Interviewer: The target is a C40 family peptidase from Gammaproteobacteria, or possibly one domain of it.

Its sequence is: DVERDAIAWQDVEDEGADNSSAGTPALASSILERAFELIGTPYRFGGTTAKGFDCSGFVGYLFREEAGIKLPRSTRELIDMDVPLVSKDELQPGDLLFFNNRGRGRVSHAGIYIGDGQFIHSASRRGGGVRVDSLQNSYWQRAYLDAKRVLVAPSPLARVP

The starting minibinder is: MKKELEKYAKKVLKAAKKGDEKGLKKELKAFLKFIEKEAKKLSKKERADFFKLAKKTFVDLFKEIKDPEDLKILLKFFLKLQKLEAKFKAQ

Predicted starting complex, target first:
């Protein structure tokens, strides 16, 4: 029973951090834990509630409820947000992912990165609803467009040159 | 170390197939405790490789576990694994 290992695992993690200071890992974790509770929620065109979501409605619900952040409603507006673009090899849990899986237009789908190539989204296909899919799948690799980071850490250092 | 991670993964999967939610949480807690204990013994390079393998083990479980309630539990523990990894990277 090493003191750090035995006691703190569940109890300390639940209460250790001051989430009011808005640490990016804590907000991302809160969003993703809520997203996981919604797995199986059906897809609904125009849906923005736990009774059914479309892709951007799912993302918007989570960021509003868990982080207090109002995001634009449409997938097109989400990809056009003035927030940092994230390269694929710098993805972190909580980043927004954007896809064109219809073959037309600029963007057709959005989801939230979980880590290790996995993302959660409200899908309209194949027994749709909130589910987890993989960027390692060729379909999603081919459809991939961009990622954006809404959950920006507080001023890291000198941002101004 | 791969063999030991696979042993924990088998216990997790067995609990999930039985529909034993308490057992599933117990096995996942044990799995994370094992990962933390082993990570403390490893060098920085070895820890990076170890966490990569541990995370892959969890991702493979996502493919095997189809029950939505079990998947929710597994994914919450996956987030805990990510937090654990971050703690070691900050050291």
């Amino acid at each position: 029973d090493v003191e750090r290992d035995a006691i703190a695992w569940q109890d300390v993690e639940d209460e250790g951090a001051d989430n009011s200071s808005a640490g990016t890992p804590a907000l991302a974790s809160s969003i993703l834990e809520r997203a996981f509770e919604l797995i199986g929620t059906p897809y609904r065109f125009g849906g923005t509630t736990a009774k059914g979501f479309d892709c951007s409605g799912f993302v918007g619900y989570l960021f509003r409820e868990e982080a207090g952040i109002k995001l634009p409603r449409s997938t097109r507006e989400l990809i056009d947000m003035d927030v940092p673009l994230v390269s694929k090899d710098e993805l972190q849990p909580g980043d927004l992912l954007f896809f064109n899986n219809r073959g037309r237009g600029r963007v057709s789908h959005a989801g939230i990165y979980i880590g290790d190539g996995q993302f959660i989204h409200s899908a309209s296909r194949r027994g749709g609803g909130v589910r987890v899919d993989s960027l390692q799948n060729s379909y999603w690799q081919r459809a991939y467009l961009d990622a954006k980071r809404v959950l920006v850490a507080p001023s890291p250092l000198a941002r101004v040159p | 170390m791969k063999k030991e991670l696979e042993k924990y993964a088998k216990k997790v999967l067995k609990a999930a197939k039985k529909g034993d939610e308490k057992g599933l949480k117990k096995e996942l807690k044990a799995f994370l405790k094992f990962i933390e204990k082993e990570a403390k013994k490893l060098s920085k390079k070895e820890r990076a490789d170890f966490f990569k393998l541990a995370k892959k083990t969890f991702v493979d479980l996502f493919k095997e576990i189809k029950d939505p309630e079990d998947l929710k539990i597994l994914l919450k523990f996956f987030l805990k694994l990510q937090k654990l990894e971050a703690k070691f990277k900050a050291q």

What is the site like?

Designer: It mixes hydrophobic patches, including Trp9, Val12, Phe36, Ile39 and Ile114, with acidic residues such as Glu37 and Asp116. The binder meets it mainly with its third and fourth helices. All structures here are modelled, so every effect on binding is a prediction, not a measurement. Each variant is compared with the template, the best design so far.

Interviewer: Does changing the binder's glutamine 82 to tryptophan and leucine 84 to tyrosine strengthen binding?

Designer: In helix 4, Gln82 hydrogen-bonds to the backbone of target Ile114, and Leu84 grazes target Trp9. Predicted binding gets much weaker, with no reliable pose. Losing that hydrogen bond may be responsible, though either replacement could contribute.

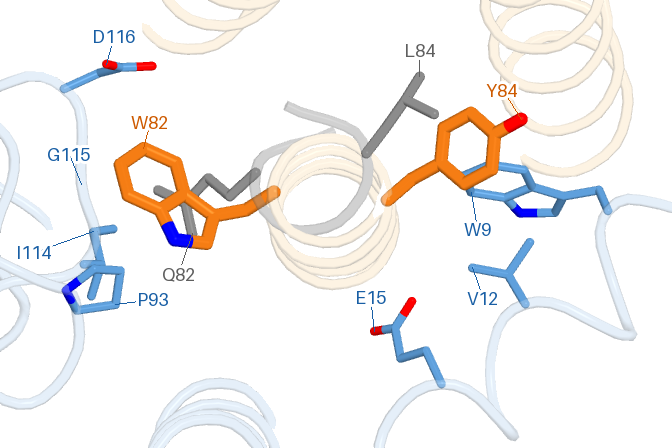
Glutamine 82 to tryptophan and leucine 84 to tyrosine, with old side chains gray, new ones orange, and target residues, including Trp9 and Ile114, blue. Each close-up shows one of several predicted models, with close polar atoms joined by dashes; a bond that most other predictions lack is treated as absent in the text.

Interviewer: Is lysine 87 to leucine expected to enhance or reduce affinity?

Designer: Lys87, in helix 4, has no stable target contact. The replacement is expected to be strongly enhancing, and this becomes the template. The binder shifts and its Leu75 gains contact with target Val132, but Leu87 finds no steady partner, so the contacts don't readily explain so large a gain.

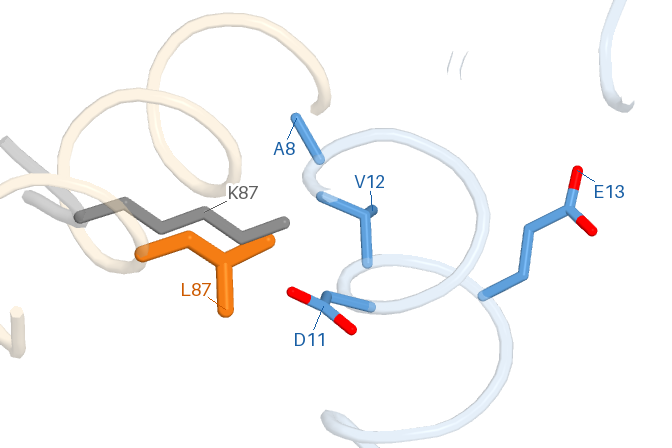
Lysine 87 to leucine, with target Ala8, Asp11, Val12 and Glu13.

Interviewer: Is binding preserved in the glutamine 82 to serine variant?

Designer: This time only the residue bonded to target Ile114 changes. Predicted binding is greatly reduced, and no convincing complex forms. Serine can hydrogen-bond, but is probably too short to reach that backbone.

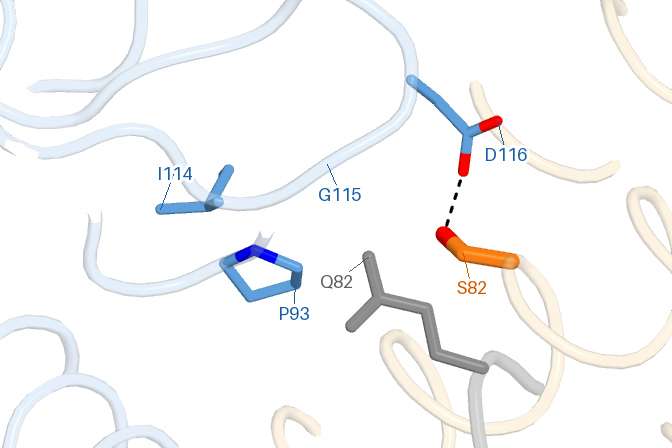
Glutamine 82 to serine, with target Pro93, Ile114, Gly115 and Asp116.

Interviewer: After glutamine 82 to asparagine, does the binder attach better?

Designer: Gln82 offers its amide to the same target backbone, and with asparagine the binder is predicted to attach far less well. Its placement becomes uncertain. Asparagine keeps the amide but is one carbon shorter, which suggests that reach matters as well as chemistry.

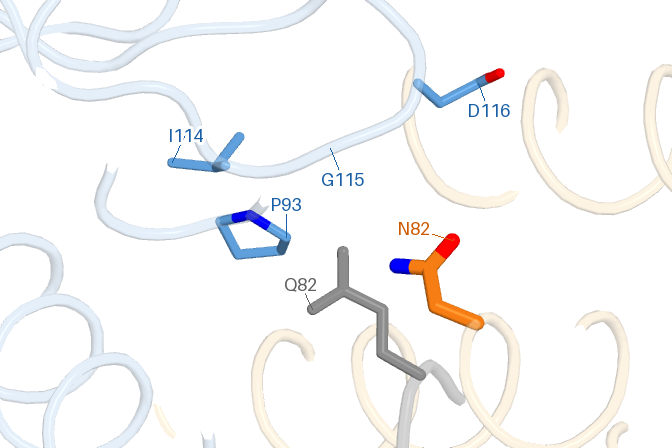
Glutamine 82 to asparagine, with target Pro93 and Ile114 through Asp116.

Interviewer: What do leucine 84 to phenylalanine and leucine 87 to proline do to the interaction?

Designer: Neither helix 4 leucine holds a steady target contact in this template. The pair loosens the modelled interaction severely, leaving no dependable pose. Proline lacks the backbone hydrogen a helix needs and may distort this one, though the phenylalanine could also be at fault.

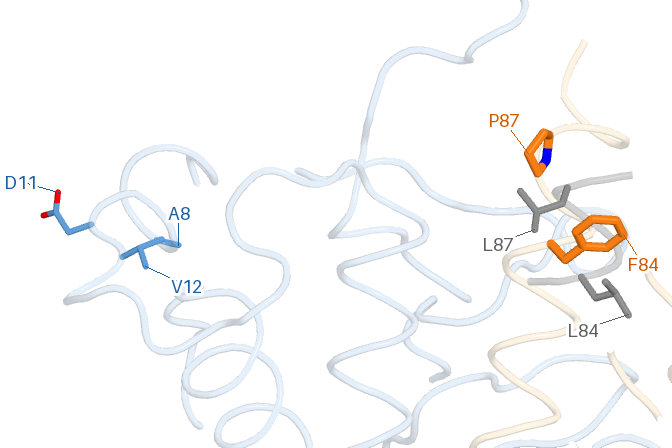
Leucine 84 to phenylalanine and leucine 87 to proline, with target Ala8, Asp11 and Val12.

Interviewer: Do glutamate 36 to asparagine and lysine 55 to arginine strengthen binding?

Designer: Glu36, in helix 2, hydrogen-bonds to target Trp9 but lies near the like charge of target Asp5. Lys55, in helix 3, forms a salt bridge with target Asp116. Yes, predicted binding strengthens, and both replacements enter the template.

Arg55 keeps the bridge, while Asn36 has no lasting contact. The binder shifts, bringing its Lys80 and Leu84 to target Val12 and its Gln91 to target Arg4. Relief of charge repulsion may help, but the two effects can't be separated.

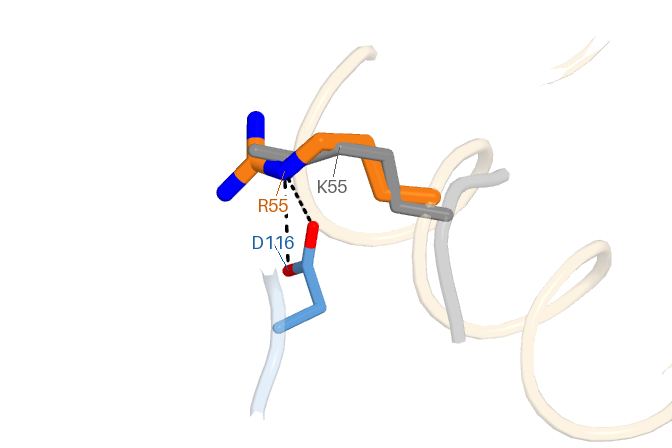
Lysine 55 to arginine, with target Asp116.

Interviewer: Should lysine 83 to proline with leucine 87 to isoleucine enhance or reduce affinity?

Designer: In helix 4, Lys83 rests against target Asp11 and hydrogen-bonds to its backbone, while Leu87 now brushes target Ala8, Asp11 and Val12. The pair is expected to reduce affinity sharply, and no trustworthy pose emerges. Proline cannot make lysine's bond and probably bends the helix; isoleucine also favors helices less than leucine does.

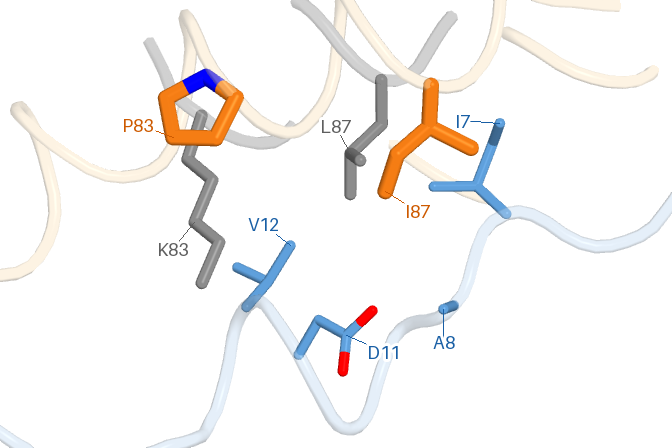
Lysine 83 to proline and leucine 87 to isoleucine, overlaid on the template's pose, with target Ala8, Asp11 and Val12.

Interviewer: Is binding preserved with arginine 47 to glutamate?

Designer: Arg47, in helix 3, sits near another positive charge, target Arg4. Yes, predicted binding is essentially preserved, and the template stays. Glu47 only skims Arg4, so the charge reversal is probably too peripheral to matter.

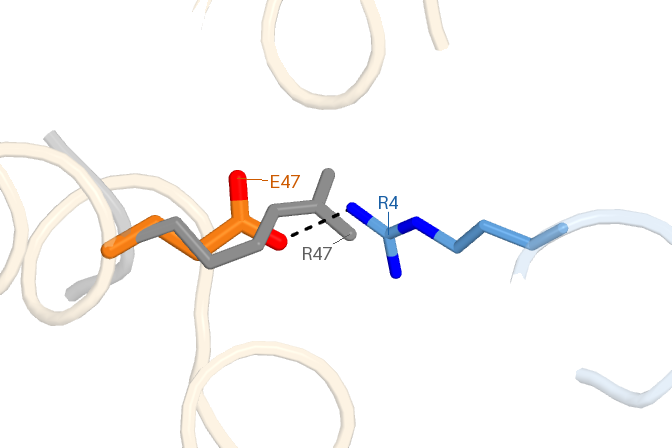
Arginine 47 to glutamate, with target Arg4.

Interviewer: Does the binder attach better after leucine 42 to alanine and phenylalanine 78 to isoleucine?

Designer: Leu42 is in a loop with no regular target partner, whereas Phe78, in helix 4, lies against target Ile114 and Asp116. No, it is predicted to attach much less well, without a clear docking position. Losing the aromatic ring's broad surface is a plausible cause, although trimming Leu42 might also unsettle the binder's fold.

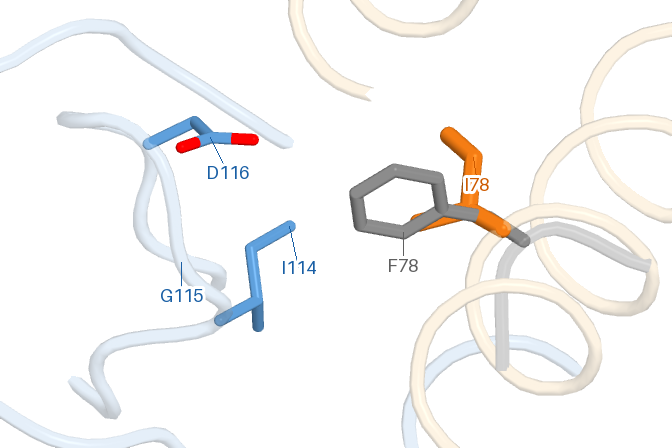
Phenylalanine 78 to isoleucine, with target Ile114, Gly115 and Asp116.

Interviewer: What does phenylalanine 88 to tyrosine do to the interaction?

Designer: Phe88, late in helix 4, makes no persistent target contact. Nothing notable is predicted: the interaction holds, and the template is unchanged. Tyr88 doesn't engage either. Binder Lys80 trades its hydrogen bond to target Val12 for a salt bridge with Glu15, and binder Gln91 leaves target Arg4, apparently with little net effect.

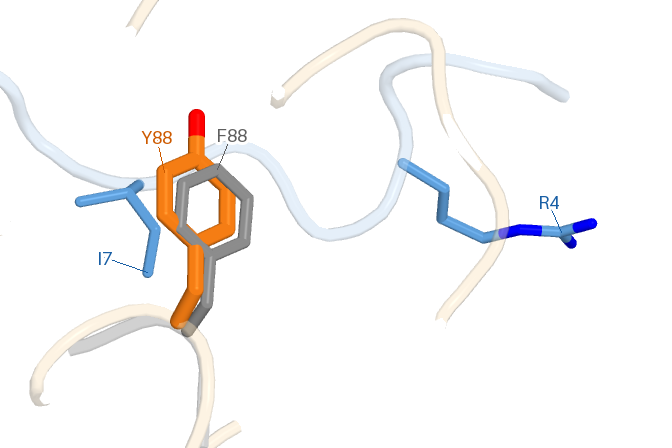
Phenylalanine 88 to tyrosine, with target Arg4 and Ile7.

Interviewer: Do leucine 75 to phenylalanine and leucine 87 to lysine strengthen binding?

Designer: Leu75, in helix 4, nestles against target Phe36 and Val132, and Leu87 lightly touches target Ala8, Asp11 and Val12. No, computed binding gets much weaker.

Phe75 adds contact with target Ile114, and Lys87 grazes target Asp11 and Glu15. The binder shifts and its Lys80 pairs with target Glu13, but its Lys72, Lys76 and Phe78 lose their respective contacts with target Phe36, Glu37 and Ile114. The larger ring may displace its neighbors, and restoring Lys87 undoes an earlier gain.

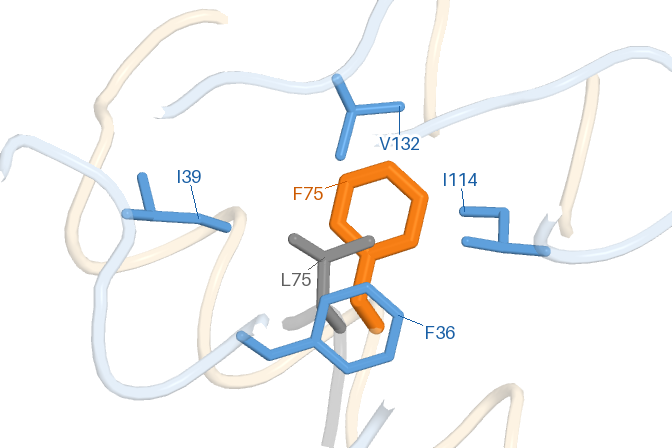
Leucine 75 to phenylalanine, with target Phe36, Ile39, Ile114 and Val132.

Interviewer: Are lysine 29 to glutamate and proline 68 to asparagine expected to enhance or reduce affinity?

Designer: Lys29, in helix 2, just reaches target Trp9, and Pro68, early in helix 4, just reaches target Ile39. The pair is expected to be enhancing, and both join the template. Asn68 settles against Ile39, while Glu29 has no steady contact. Binder Lys80 loses its hydrogen bond to target Val12, and binder Gln91 leaves target Arg4. Closer packing at Ile39 may outweigh those losses, but neither replacement is seen alone.

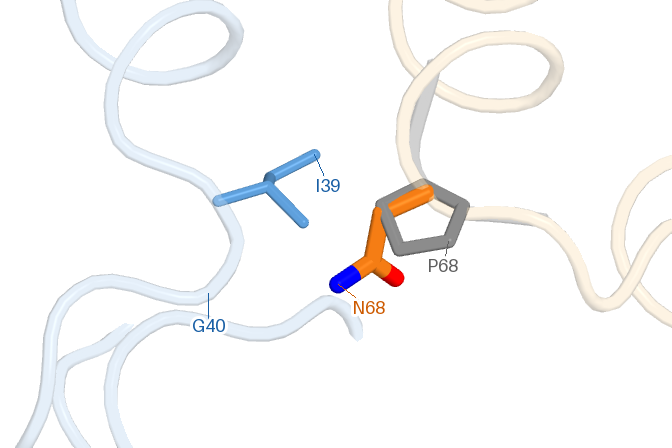
Proline 68 to asparagine, with target Ile39 and Gly40.

Interviewer: Is binding preserved with lysine 83 to alanine and phenylalanine 88 to serine?

Designer: Lys83 now leans on target Val12, and Phe88 remains unengaged. Yes, modelled binding is essentially preserved, so the template stands. The pose shifts and Ala83 meets target Trp9, while Ser88 finds no partner. Lysine thus seems dispensable at 83, which hints that the earlier proline variant suffered from something other than its loss.

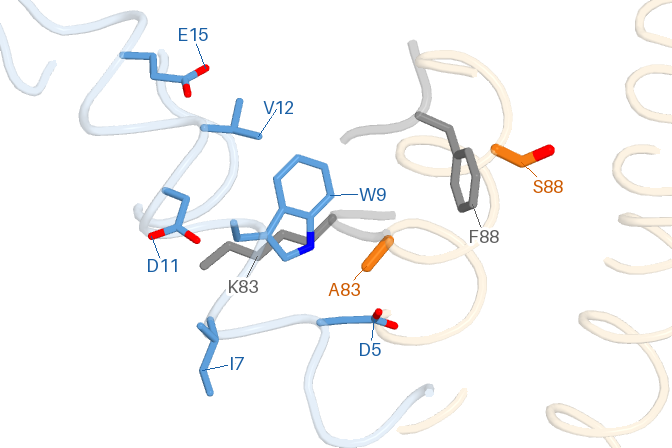
Lysine 83 to alanine and phenylalanine 88 to serine, with target residues including Trp9 and Val12.

Interviewer: After asparagine 68 to valine and phenylalanine 88 to isoleucine, does the binder attach better?

Designer: Asn68 sits against target Ile39, and Phe88 has no stable contact. No, it is predicted to attach about as before, and neither replacement is kept. Val68 also covers Ile39 and Ile88 stays uninvolved, so position 68 apparently doesn't need an amide.

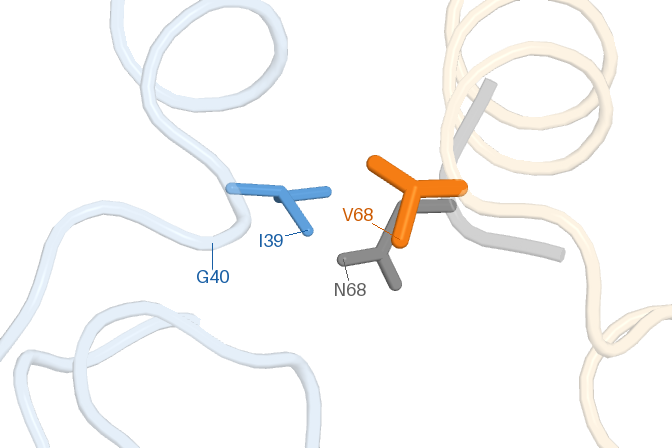
Asparagine 68 to valine, with target Ile39 and Gly40.

Interviewer: What do phenylalanine 62 to leucine and leucine 75 to glycine do to the interaction?

Designer: Phe62, in helix 3, contacts target Gln118, and Leu75 contacts target Phe36. The computed interaction holds about level, and the template stays. Leu62 loses Gln118 and Gly75 scarcely reaches Phe36. The contacts don't explain why giving up this packing costs so little.

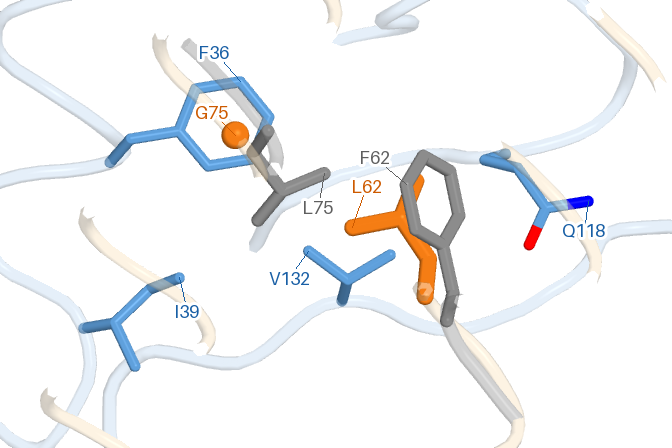
Phenylalanine 62 to leucine and leucine 75 to glycine, with target Phe36, Ile39, Gln118 and Val132.

Interviewer: Which design is best overall?

Designer: The current template, predicted to bind far better than the start, with a confidently modelled interface. It carries lysine 29 to glutamate, glutamate 36 to asparagine, lysine 55 to arginine, proline 68 to asparagine and lysine 87 to leucine.

Its sequence is: MKKELEKYAKKVLKAAKKGDEKGLKKELEAFLKFINKEAKKLSKKERADFFKLARKTFVDLFKEIKDNEDLKILLKFFLKLQKLEALFKAQ

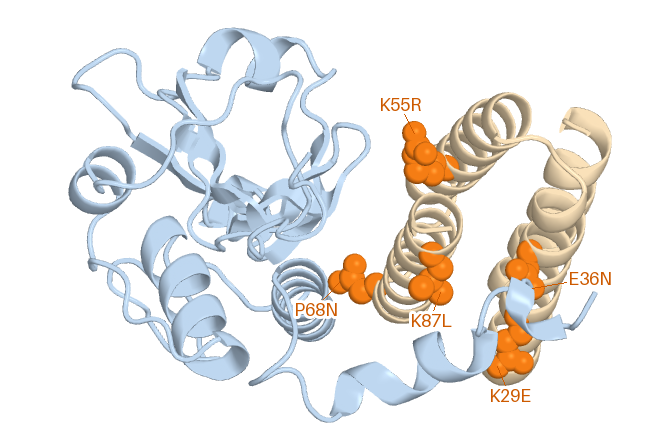
The final complex, with the target pale blue, the binder pale orange, and side chains that differ from the start as orange spheres.

Interviewer: What does this target want from a binder?

Designer: The predictions favor an interface carried by helix 4. The clearest preferences are glutamine at binder position 82, reaching the backbone of target Ile114, and leucine over lysine at 87, which ends up against target Val12. They also favor keeping aromatic Phe78 on target Ile114, though that evidence comes from a paired replacement.

The best model places positive side chains at 55 and 76 against target Asp116 and Glu37, and a compact residue, asparagine or equally valine, at 68 against target Ile39. A neutral residue at 36 may avoid repulsion. Binder Lys72 and Leu79 cover target Phe36, but neither is varied. Binder positions 47, 62 and 88 look tolerant, and 83 accepts alanine.

The predictions argue against shortening Gln82 and, less certainly because those replacements come in pairs, against bulky rings at 75, 82 or 84 and proline at 83 or 87.